# Fitting a minibinder to Immunity protein 30

A phenylalanine stands out on one face of Immunity protein 30 from Pasteurella, a greasy ring in a site rich in aspartate and glutamate. Our 64-residue minibinder meets this face with its second and third helices, a connecting loop and its tail. All structures and outcomes here are computed predictions, with no binding measurements behind them.

The target sequence: MQQILLKINNFNIDTTIDDYDIDVTEFFDEIALDLEEIDPLTEQQKKDLIDALFGFIECNPSDMQEDFSFIHLIESIDAPDYAIYDLKLIEINTKIGSKNTLLLLYRHINSLDVNEKKKYLPLLENIAKNTSYNNEVRELALELYEYQLEN

The starting binder: GIPEARAFILMLLKENIEDVEDSRTFKRLIRETVKKFPGISKEEVKKQFRRVLYENFVLVRPPR

Predicted starting complex, target first:
Amino acid sequence: MQQILLKINNFNIDTTIDDYDIDVTEFFDEIALDLEEIDPLTEQQKKDLIDALFGFIECNPSDMQEDFSFIHLIESIDAPDYAIYDLKLIEINTKIGSKNTLLLLYRHINSLDVNEKKKYLPLLENIAKNTSYNNEVRELALELYEYQLEN
Amino acid sequence: GIPEARAFILMLLKENIEDVEDSRTFKRLIRETVKKFPGISKEEVKKQFRRVLYENFVLVRPPR
């Protein structure tokens, strides 16, 4: 476990390199393979991994749009229960807004019944209105909010 | 232009519907779209892929 956490914490995206997004995909695919060798994870190991992966998003908020290797990895750690993951997902979207944390939140919202979805609409709206976030993040949050209202 | 690129993106996503959440497939489709529409930047193509994807597909995490 410690070697996997070190790999995540030491991974740096160099956006000046062409195809850096392929390197991100390959990196997280390799992490997923490493984790298969130590399954099942303890509750503390799940917490540490989810924290490390959200930490990576915080350090790289604009460069990881649409990396499904990352998305599938972070969602797999606490599946199918999601009790640990959902708490941390709400916390990070309350503290920071990024494209990746919003997409993870939207995927969660889409899995919910209509009444449960209503609990999360204010969070999307608050992110869309938060002028401390860049326009790309605010636009995405508004788009996701509006898609939910179309029902 | 952007409307033609969006139509092309939707066609690609529908043709690859079983793999829309596969990072390598998704990145390949982005490259195909950039090649088809060289007047549109890679970043704008990525933005349009996101918009078309979320407008036309319901993305959910694995069920319980």
């Amino acid at each position: 476990m410690q070697q996997i956490l070190l790999k995540i914490n030491n991974f740096n995206i160099d956006t000046t390199i062409d195809d850096y997004d392929i390197d991100v995909t390959e990196f997280f695919d390799e992490i997923a393979l490493d984790l298969e060798e130590i399954d099942p994870l303890t509750e503390q190991q799940k917490k540490d991994l989810i924290d490390a992966l959200f930490g990576f998003i915080e350090c790289n908020p604009s460069d990881m749009q649409e990396d499904f290797s990352f998305i599938h990895l972070i969602e797999s750690i606490d599946a199918p229960d999601y009790a640990i993951y959902d708490l941390k997902l709400i916390e990070i979207n309350t503290k920071i807004g990024s494209k990746n944390t919003l997409l993870l939140l939207y995927r969660h919202i889409n899995s919910l019944d209509v009444n449960e979805k209503k609990k999360y609409l204010p969070l999307l709206e608050n992110i869309a209105k938060n002028t401390s976030y860049n326009n790309e993040v605010r636009e995405l949050a508004l788009e996701l909010y509006e898609y939910q209202l179309e029902n | 232009g952007i409307p033609e690129a969006r139509a092309f993106i939707l066609m690609l996503l529908k043709e690859n519907i079983e793999d829309v959440e596969d990072s390598r497939t998704f990145k390949r489709l982005i490259r195909e779209t950039v090649k088809k529409f060289p007047g549109i930047s890679k970043e704008e193509v990525k933005k349009q892929f996101r918009r078309v994807l979320y407008e036309n597909f319901v993305l959910v995490r694995p069920p319980r």

Each round makes substitutions in the running best binder, and they carry forward only if the variant ranks higher. Residues belong to the binder unless identified as the target's.

## Along the helices and loops

Glu55, on helix 3, rests against target Tyr147. Would the p.Glu55Lys variant outcompete the starting design? Plausibly yes: it is predicted to bind better and becomes the running best. Lysine touches the same tyrosine, so no new contact explains the gain, but reversing the charge may suit this acidic target.

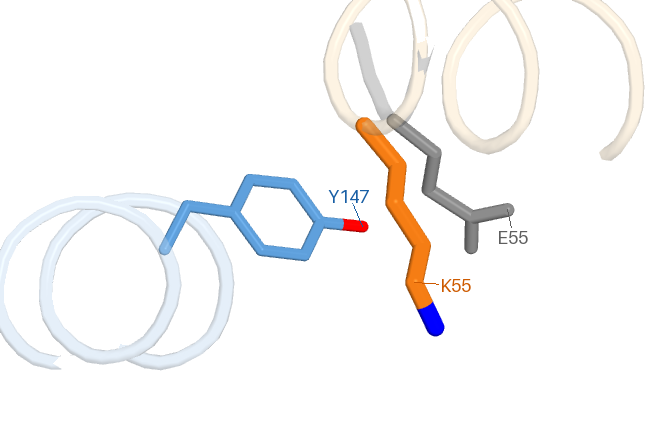
Here p.Glu55Lys appears beside target Tyr147, with the old side chain gray, the new one orange and the target residue blue. Each close-up shows one of several predicted models, with close polar atoms joined by dashes; the text follows the consensus of the predictions, so the two can differ.

On helix 2, Arg24 touches target Thr25 and forms a salt bridge with target Asp29. On helix 3, Lys46 grazes target Tyr20 and Arg51 pairs with target Glu143. Is binding preserved, improved or reduced following p.Arg24Met, p.Lys46His and p.Arg51Gln? It is predicted to be preserved, so the running best stays. Met24 lies against target Ile22 and Thr25, His46 meets target Gln65, and Gln51 hydrogen-bonds to target Glu143, perhaps offsetting the lost salt bridges.

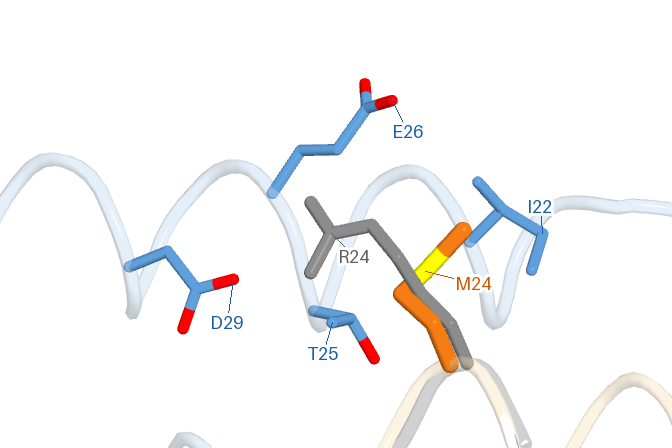
A view of p.Arg24Met with target Ile22, Thr25 and Asp29.

Glu21, in the connecting loop, touches target Phe68, hydrogen-bonds to target His72 and pairs with target Arg107. Arg24 still engages target Thr25 and Asp29, while Val58 in the tail leans on target Asn110. True or false: with p.Glu21Asn, p.Arg24Ser and p.Val58Ala, the binder falls behind the running best? True: predicted binding is far worse, and the set is dropped. The variant cannot be placed reliably on the target, so its contacts offer no explanation.

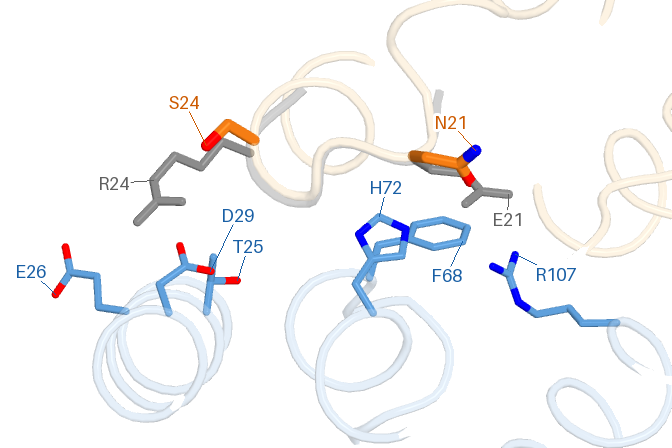
Both p.Glu21Asn and p.Arg24Ser are drawn with target Asp29, Phe68, His72 and Arg107.

Val60, in the tail, touches target Asn110 and Ser111, and its backbone hydrogen-bonds to target Arg107. Could p.Val60Lys weaken the interaction? Unlikely: it is expected to strengthen it, and is kept. Lysine touches the same asparagine and serine but loses the backbone bond. The contacts do not account for the gain, though added positive charge again might.

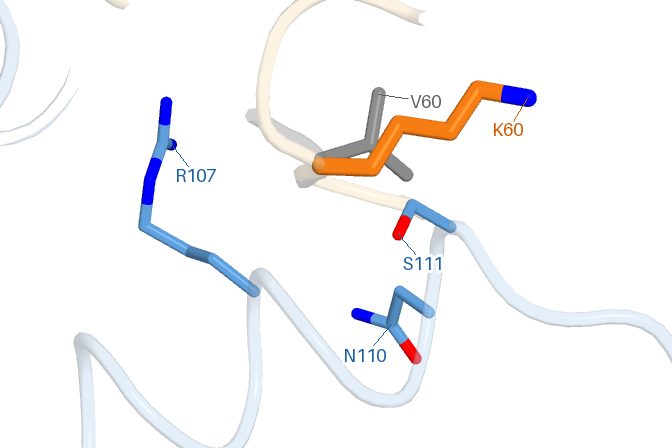
A view of p.Val60Lys with target Arg107, Asn110 and Ser111.

## The helical faces around target Phe68

On helix 2, Phe26 sits against target Phe68, while Lys27 pairs with target Asp67 and hydrogen-bonds to the target's Thr25 and Asp21 backbone. Arg64 skims target Pro80, Asp81 and Tyr82 at the tail's tip. Would a variant with p.Phe26His, p.Lys27His and p.Arg64Asn outcompete the running best? Yes, the prediction favors it, and all three carry forward.

His26 stays on target Phe68, and Asn64 settles against target Tyr82. His27 loses the salt bridge but keeps the hydrogen bonds and adds contact with target Ile22. A closer fit may help, although no single substitution can take the credit.

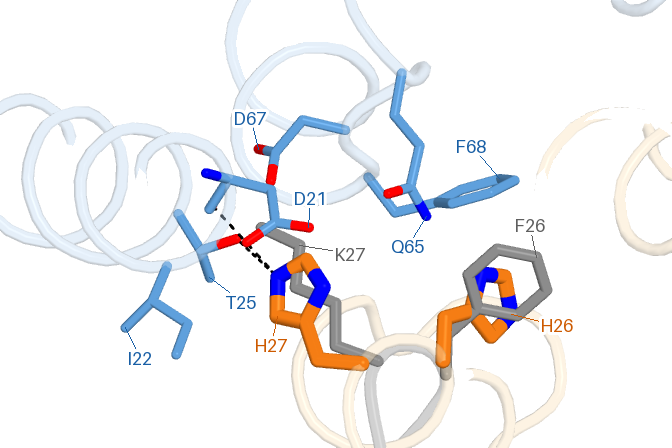
Both p.Lys27His and p.Phe26His are drawn with target Asp21, Ile22, Thr25 and Phe68.

On helix 3, Arg50 touches target Glu66 and Leu103 near the positively charged target Lys99, and Tyr54 lies on target Leu103 and Tyr106. Loop residue Glu18 has no consistent partner. Is binding preserved, improved or reduced following p.Glu18Lys, p.Arg50Phe and p.Tyr54Arg? Modelled binding improves, making this the running best.

Phe50 rests on target Gln65 and Glu66. Arg54 forms salt bridges with target Glu66 and Glu143 and touches target Leu140, while Lys18 remains unpartnered. Elsewhere, Lys42 pairs with target Asp19. Together, the substitutions may move positive charge from a spot that repels it to one that welcomes it.

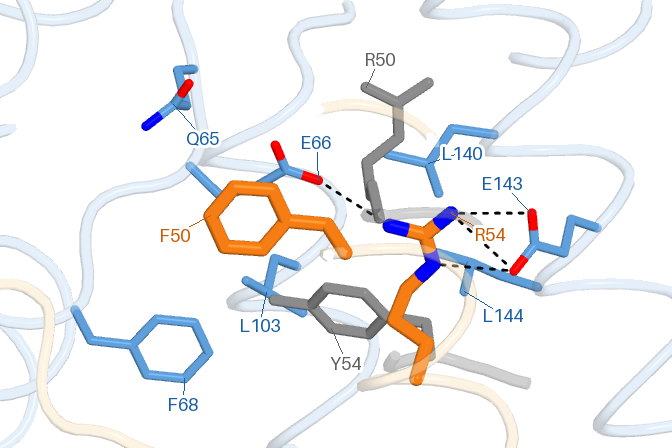
Both p.Tyr54Arg and p.Arg50Phe are drawn with target Gln65, Glu66, Leu140 and Glu143.

Phe50 now covers target Gln65 and Glu66. True or false: with p.Phe50Leu, the binder no longer binds as well? True, according to the prediction, so phenylalanine stays. Leucine reaches only the glutamate, suggesting that a broad ring fills this space better.

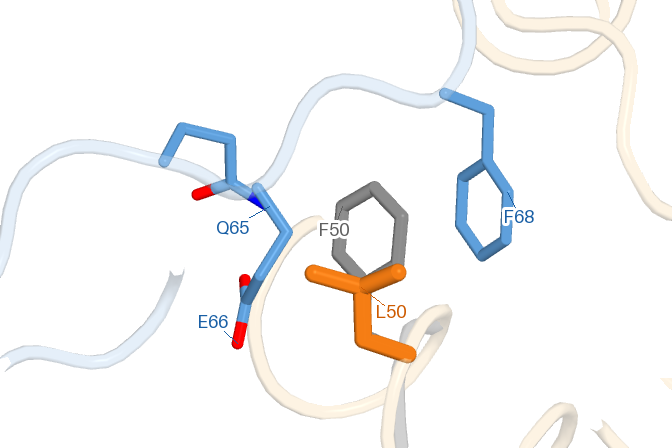
A view of p.Phe50Leu with target Gln65, Glu66 and Phe68.

His27 nestles among target Asp21, Ile22 and Thr25, hydrogen-bonding to the aspartate's backbone and to the threonine. Could p.His27Phe weaken the interaction? Yes, it is predicted to, and is set aside. Phenylalanine touches the same residues without the hydrogen bonds, so histidine's ring nitrogens probably provide something that shape alone cannot.

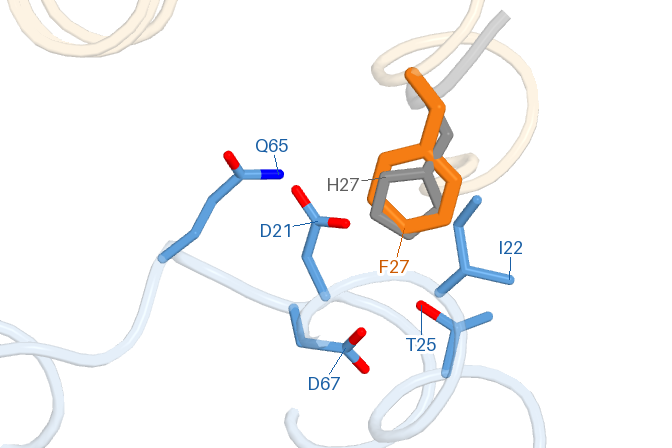
A view of p.His27Phe with target Asp21, Ile22 and Thr25.

## The loops and their neighboring helices

Leu59, in the tail, holds target Asn110 through a backbone hydrogen bond. Would the p.Leu59Thr variant outcompete the running best? Plausibly not: they are computed to be evenly matched, and leucine stays. Threonine keeps that bond, touches target Tyr106 and hydrogen-bonds to target Arg107. Why these extra contacts bring no benefit is unclear.

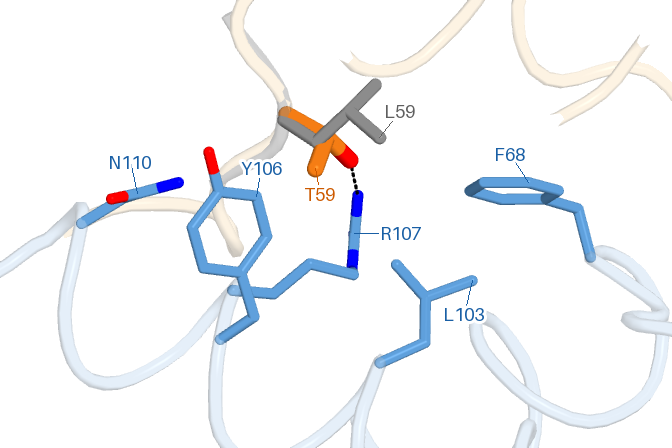
A view of p.Leu59Thr with target Tyr106, Arg107 and Asn110.

Glu21 still links the connecting loop to target Phe68, His72 and Arg107. Is binding preserved, improved or reduced following p.Glu21Asn alone? Predicted binding is reduced, so glutamate remains. Asn21 makes only a hydrogen bond from its backbone to target His72. Being shorter and neutral, it cannot replace the salt bridge to target Arg107, which likely explains the loss.

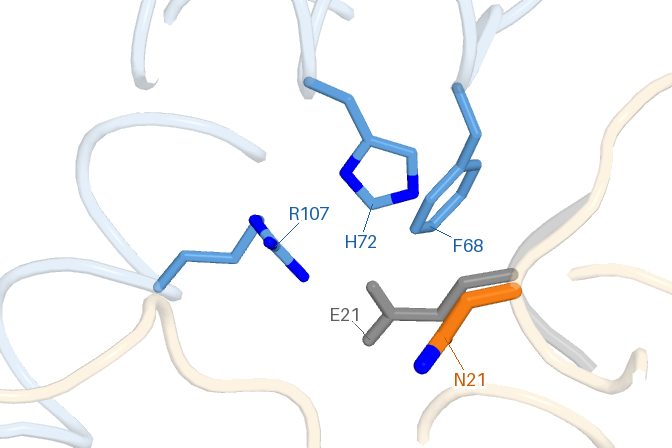
A view of p.Glu21Asn with target Phe68, His72 and Arg107.

His27 hydrogen-bonds to target Asp21 and Thr25, Arg54 bridges target Glu66 and Glu143, and Asn64 now just brushes target Pro80. True or false: p.His27Leu, p.Arg54Leu and p.Asn64Ser leave the binder behind the running best? True: it is expected to bind less well, and none is kept. Leu27 touches target Asp21 and Ile22, Leu54 meets target Tyr106, and Ser64 bonds to the backbone of target Pro80. The polar interactions that the leucines give up are a plausible shared cause.

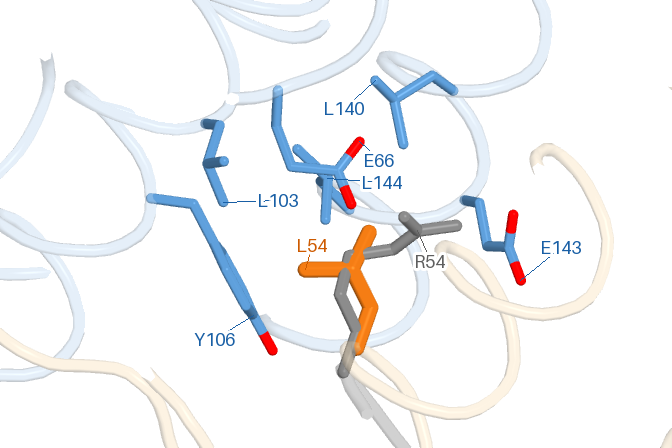
A view of p.Arg54Leu with target Glu66, Tyr106 and Glu143.

On helix 3, Lys46 pairs with target Asp21 and touches target Gln65, while Leu53 contacts target Phe68. In the tail, Arg61 lies on target Tyr82, pairs with target Asp86 and hydrogen-bonds to the target's His108 and Arg107 backbone. Could p.Lys46Leu, p.Leu53Phe and p.Arg61Val weaken the interaction? Yes, the predicted loss is large, and the variant is discarded.

The binder shifts position, with Leu46 on target Tyr20 and Phe53 still on target Phe68. Val61 finds no lasting partner, and Arg54 loses its salt bridge to target Glu143. Loosening the tail may contribute, though the three effects cannot be separated.

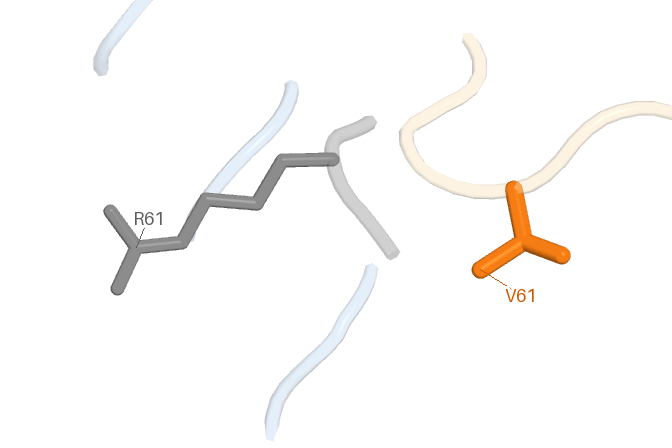
Here p.Arg61Val is shown with the old binder overlaid on the new pose and no target residue near enough to draw.

## Helix 2 and the wider acidic surface

Ser23, on helix 2, touches target Thr25 and hydrogen-bonds to the backbone of target Phe68. Would the p.Ser23Val variant outcompete the running best? No, it is predicted to lose by a wide margin, so serine stays. Valine still touches the threonine but has no hydroxyl for the bond, and His27 loses its own bond to target Asp21. A small polar side chain may help seat the whole helix.

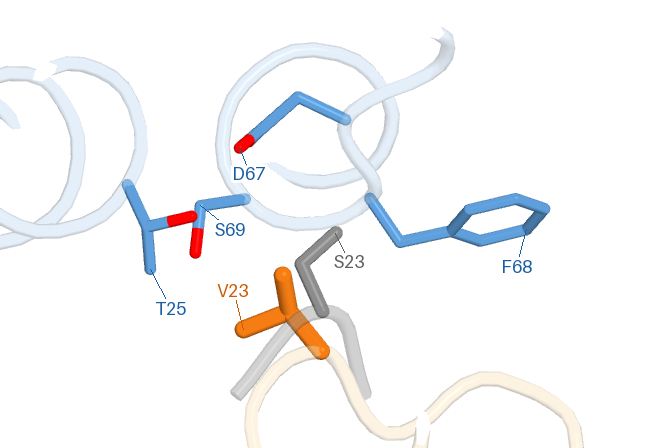
A view of p.Ser23Val with target Thr25, Phe68 and Ser69.

Next door, Arg24 pairs with target Asp29. Is binding preserved, improved or reduced following p.Arg24Gln? It is modelled as preserved, leaving the running best unchanged. Glutamine trades the salt bridge for contact with target Thr25. As with the earlier methionine, this charge pair appears replaceable.

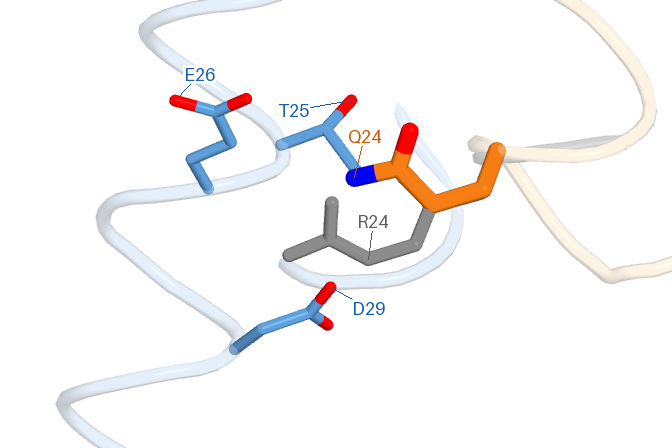
A view of p.Arg24Gln with target Thr25, Glu26 and Asp29.

Arg54 spans target Glu66 and Glu143, Lys55 grazes the latter, and Arg61 engages target Tyr82, Asp86, Arg107 and His108. True or false: with p.Arg54Val, p.Lys55His and p.Arg61Phe, the binder no longer binds as well? True: computed binding is weaker, and the set is dropped.

Val54 hardly reaches target Leu103 and Leu144, His55 hydrogen-bonds to target Glu143, and Phe61 sits among target Glu75, Tyr82, Tyr85 and Arg107. These contacts probably fail to repay the loss of both arginines' salt bridges.

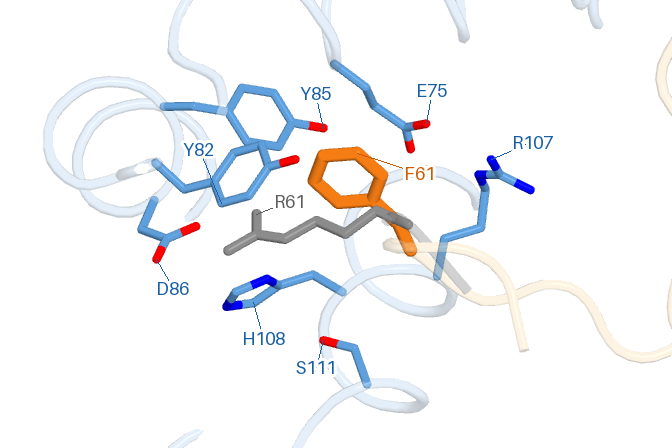
A view of p.Arg61Phe with target Glu75, Tyr82, Tyr85 and Asp86.

Ser23 remains beside target Thr25, bonded to the backbone of target Phe68. Could p.Ser23Lys weaken the interaction? Yes, severely in the prediction, so it is not kept. Lysine gains a salt bridge to target Asp29 but loses serine's hydrogen bond, and His27 parts from target Asp21. Extra charge seems unable to make up for a disturbed fit.

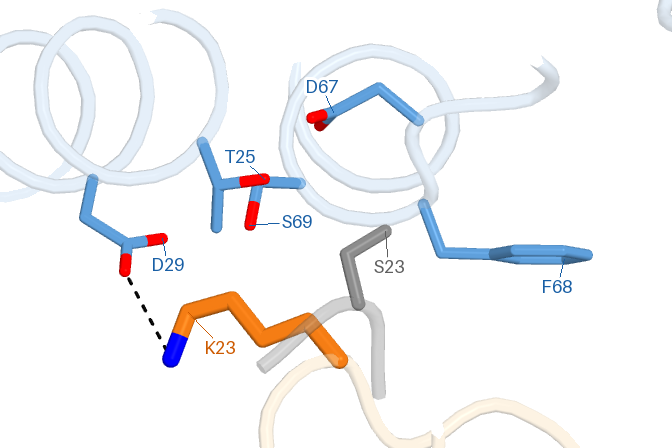
A view of p.Ser23Lys with target Thr25, Asp29 and Phe68.

His27 bonds to target Asp21 and Thr25, Arg31 on the same helix skims target Ile22, and the backbone of Pro62 in the tail bonds to target Tyr82. Would a variant with p.His27Trp, p.Arg31Val and p.Pro62Ile outcompete the running best? No, it is expected to bind far less well, and is set aside.

Trp27 keeps the hydrogen bond to target Thr25 but loses the one to target Asp21. Val31 has no stable contact, and Ile62 only brushes target Tyr82. Losses in the helix and tail may add up.

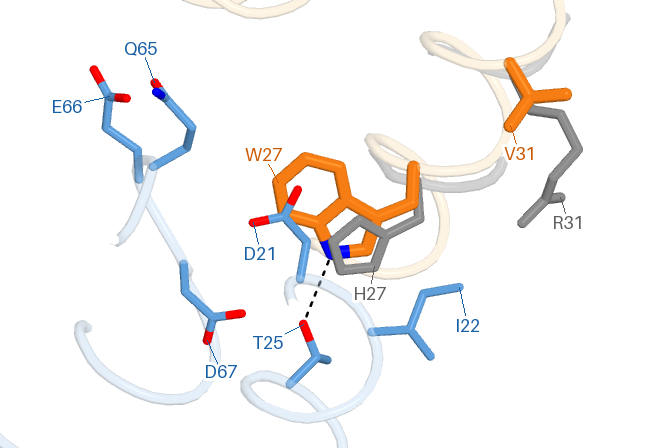
Both p.His27Trp and p.Arg31Val are drawn with target Asp21, Ile22 and Thr25.

Along helix 2, Arg24 pairs with target Asp29, His26 touches target Phe68, and His27 bonds to target Asp21 and Thr25. Is binding preserved, improved or reduced following p.Arg24His, p.His26Trp and p.His27Tyr? Predicted binding is sharply reduced, and the running best stands.

His24 hydrogen-bonds to target Asp29, Trp26 covers target Glu66 and Phe68, and Tyr27 touches target Asp21 and Ile22 without hydrogen-bonding. Lys42 also loses its salt bridge to target Asp19. Bulkier rings and missing polar links may share the blame.

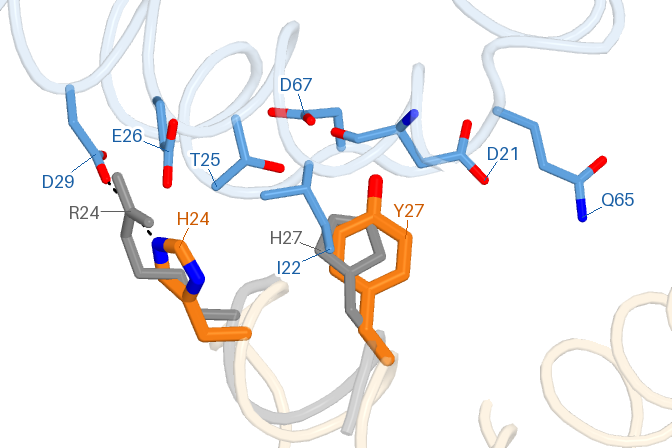
Both p.His27Tyr and p.Arg24His are drawn with target Asp21, Ile22, Thr25 and Asp29.

## The whole interface

The best design overall carries p.Glu18Lys, p.Phe26His, p.Lys27His, p.Arg50Phe, p.Tyr54Arg, p.Glu55Lys, p.Val60Lys and p.Arg64Asn. Its interface is modelled with confidence, and it is predicted to bind far better than the starting binder.

Its sequence: GIPEARAFILMLLKENIKDVEDSRTHHRLIRETVKKFPGISKEEVKKQFFRVLRKNFVLKRPPN

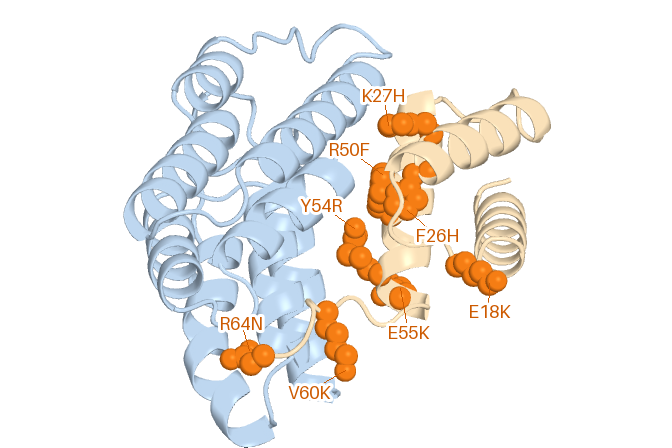
The final complex shows the target in pale blue and the binder in pale orange, with side chains that differ from the start as orange spheres.

The predictions favor well-placed positive charge against this acidic target: lysines at binder positions 55 and 60, Arg54 between target Glu66 and Glu143, and Arg61 beside target Asp86. The evidence for those arginines comes only from combined substitutions. Position 21 instead prefers glutamate, facing target Arg107.

They also favor a small hydroxyl at position 23 to reach the backbone of target Phe68, a hydrogen-bonding histidine at 27 between target Asp21 and Thr25, and an aromatic ring at 50 over target Gln65 and Glu66. Positions 24 and 59 look more forgiving. The changes to avoid, on these predictions, are enlarging Ser23, neutralizing Glu21, and trading the polar interactions of His27, Arg54 or Arg61 for hydrophobic contact.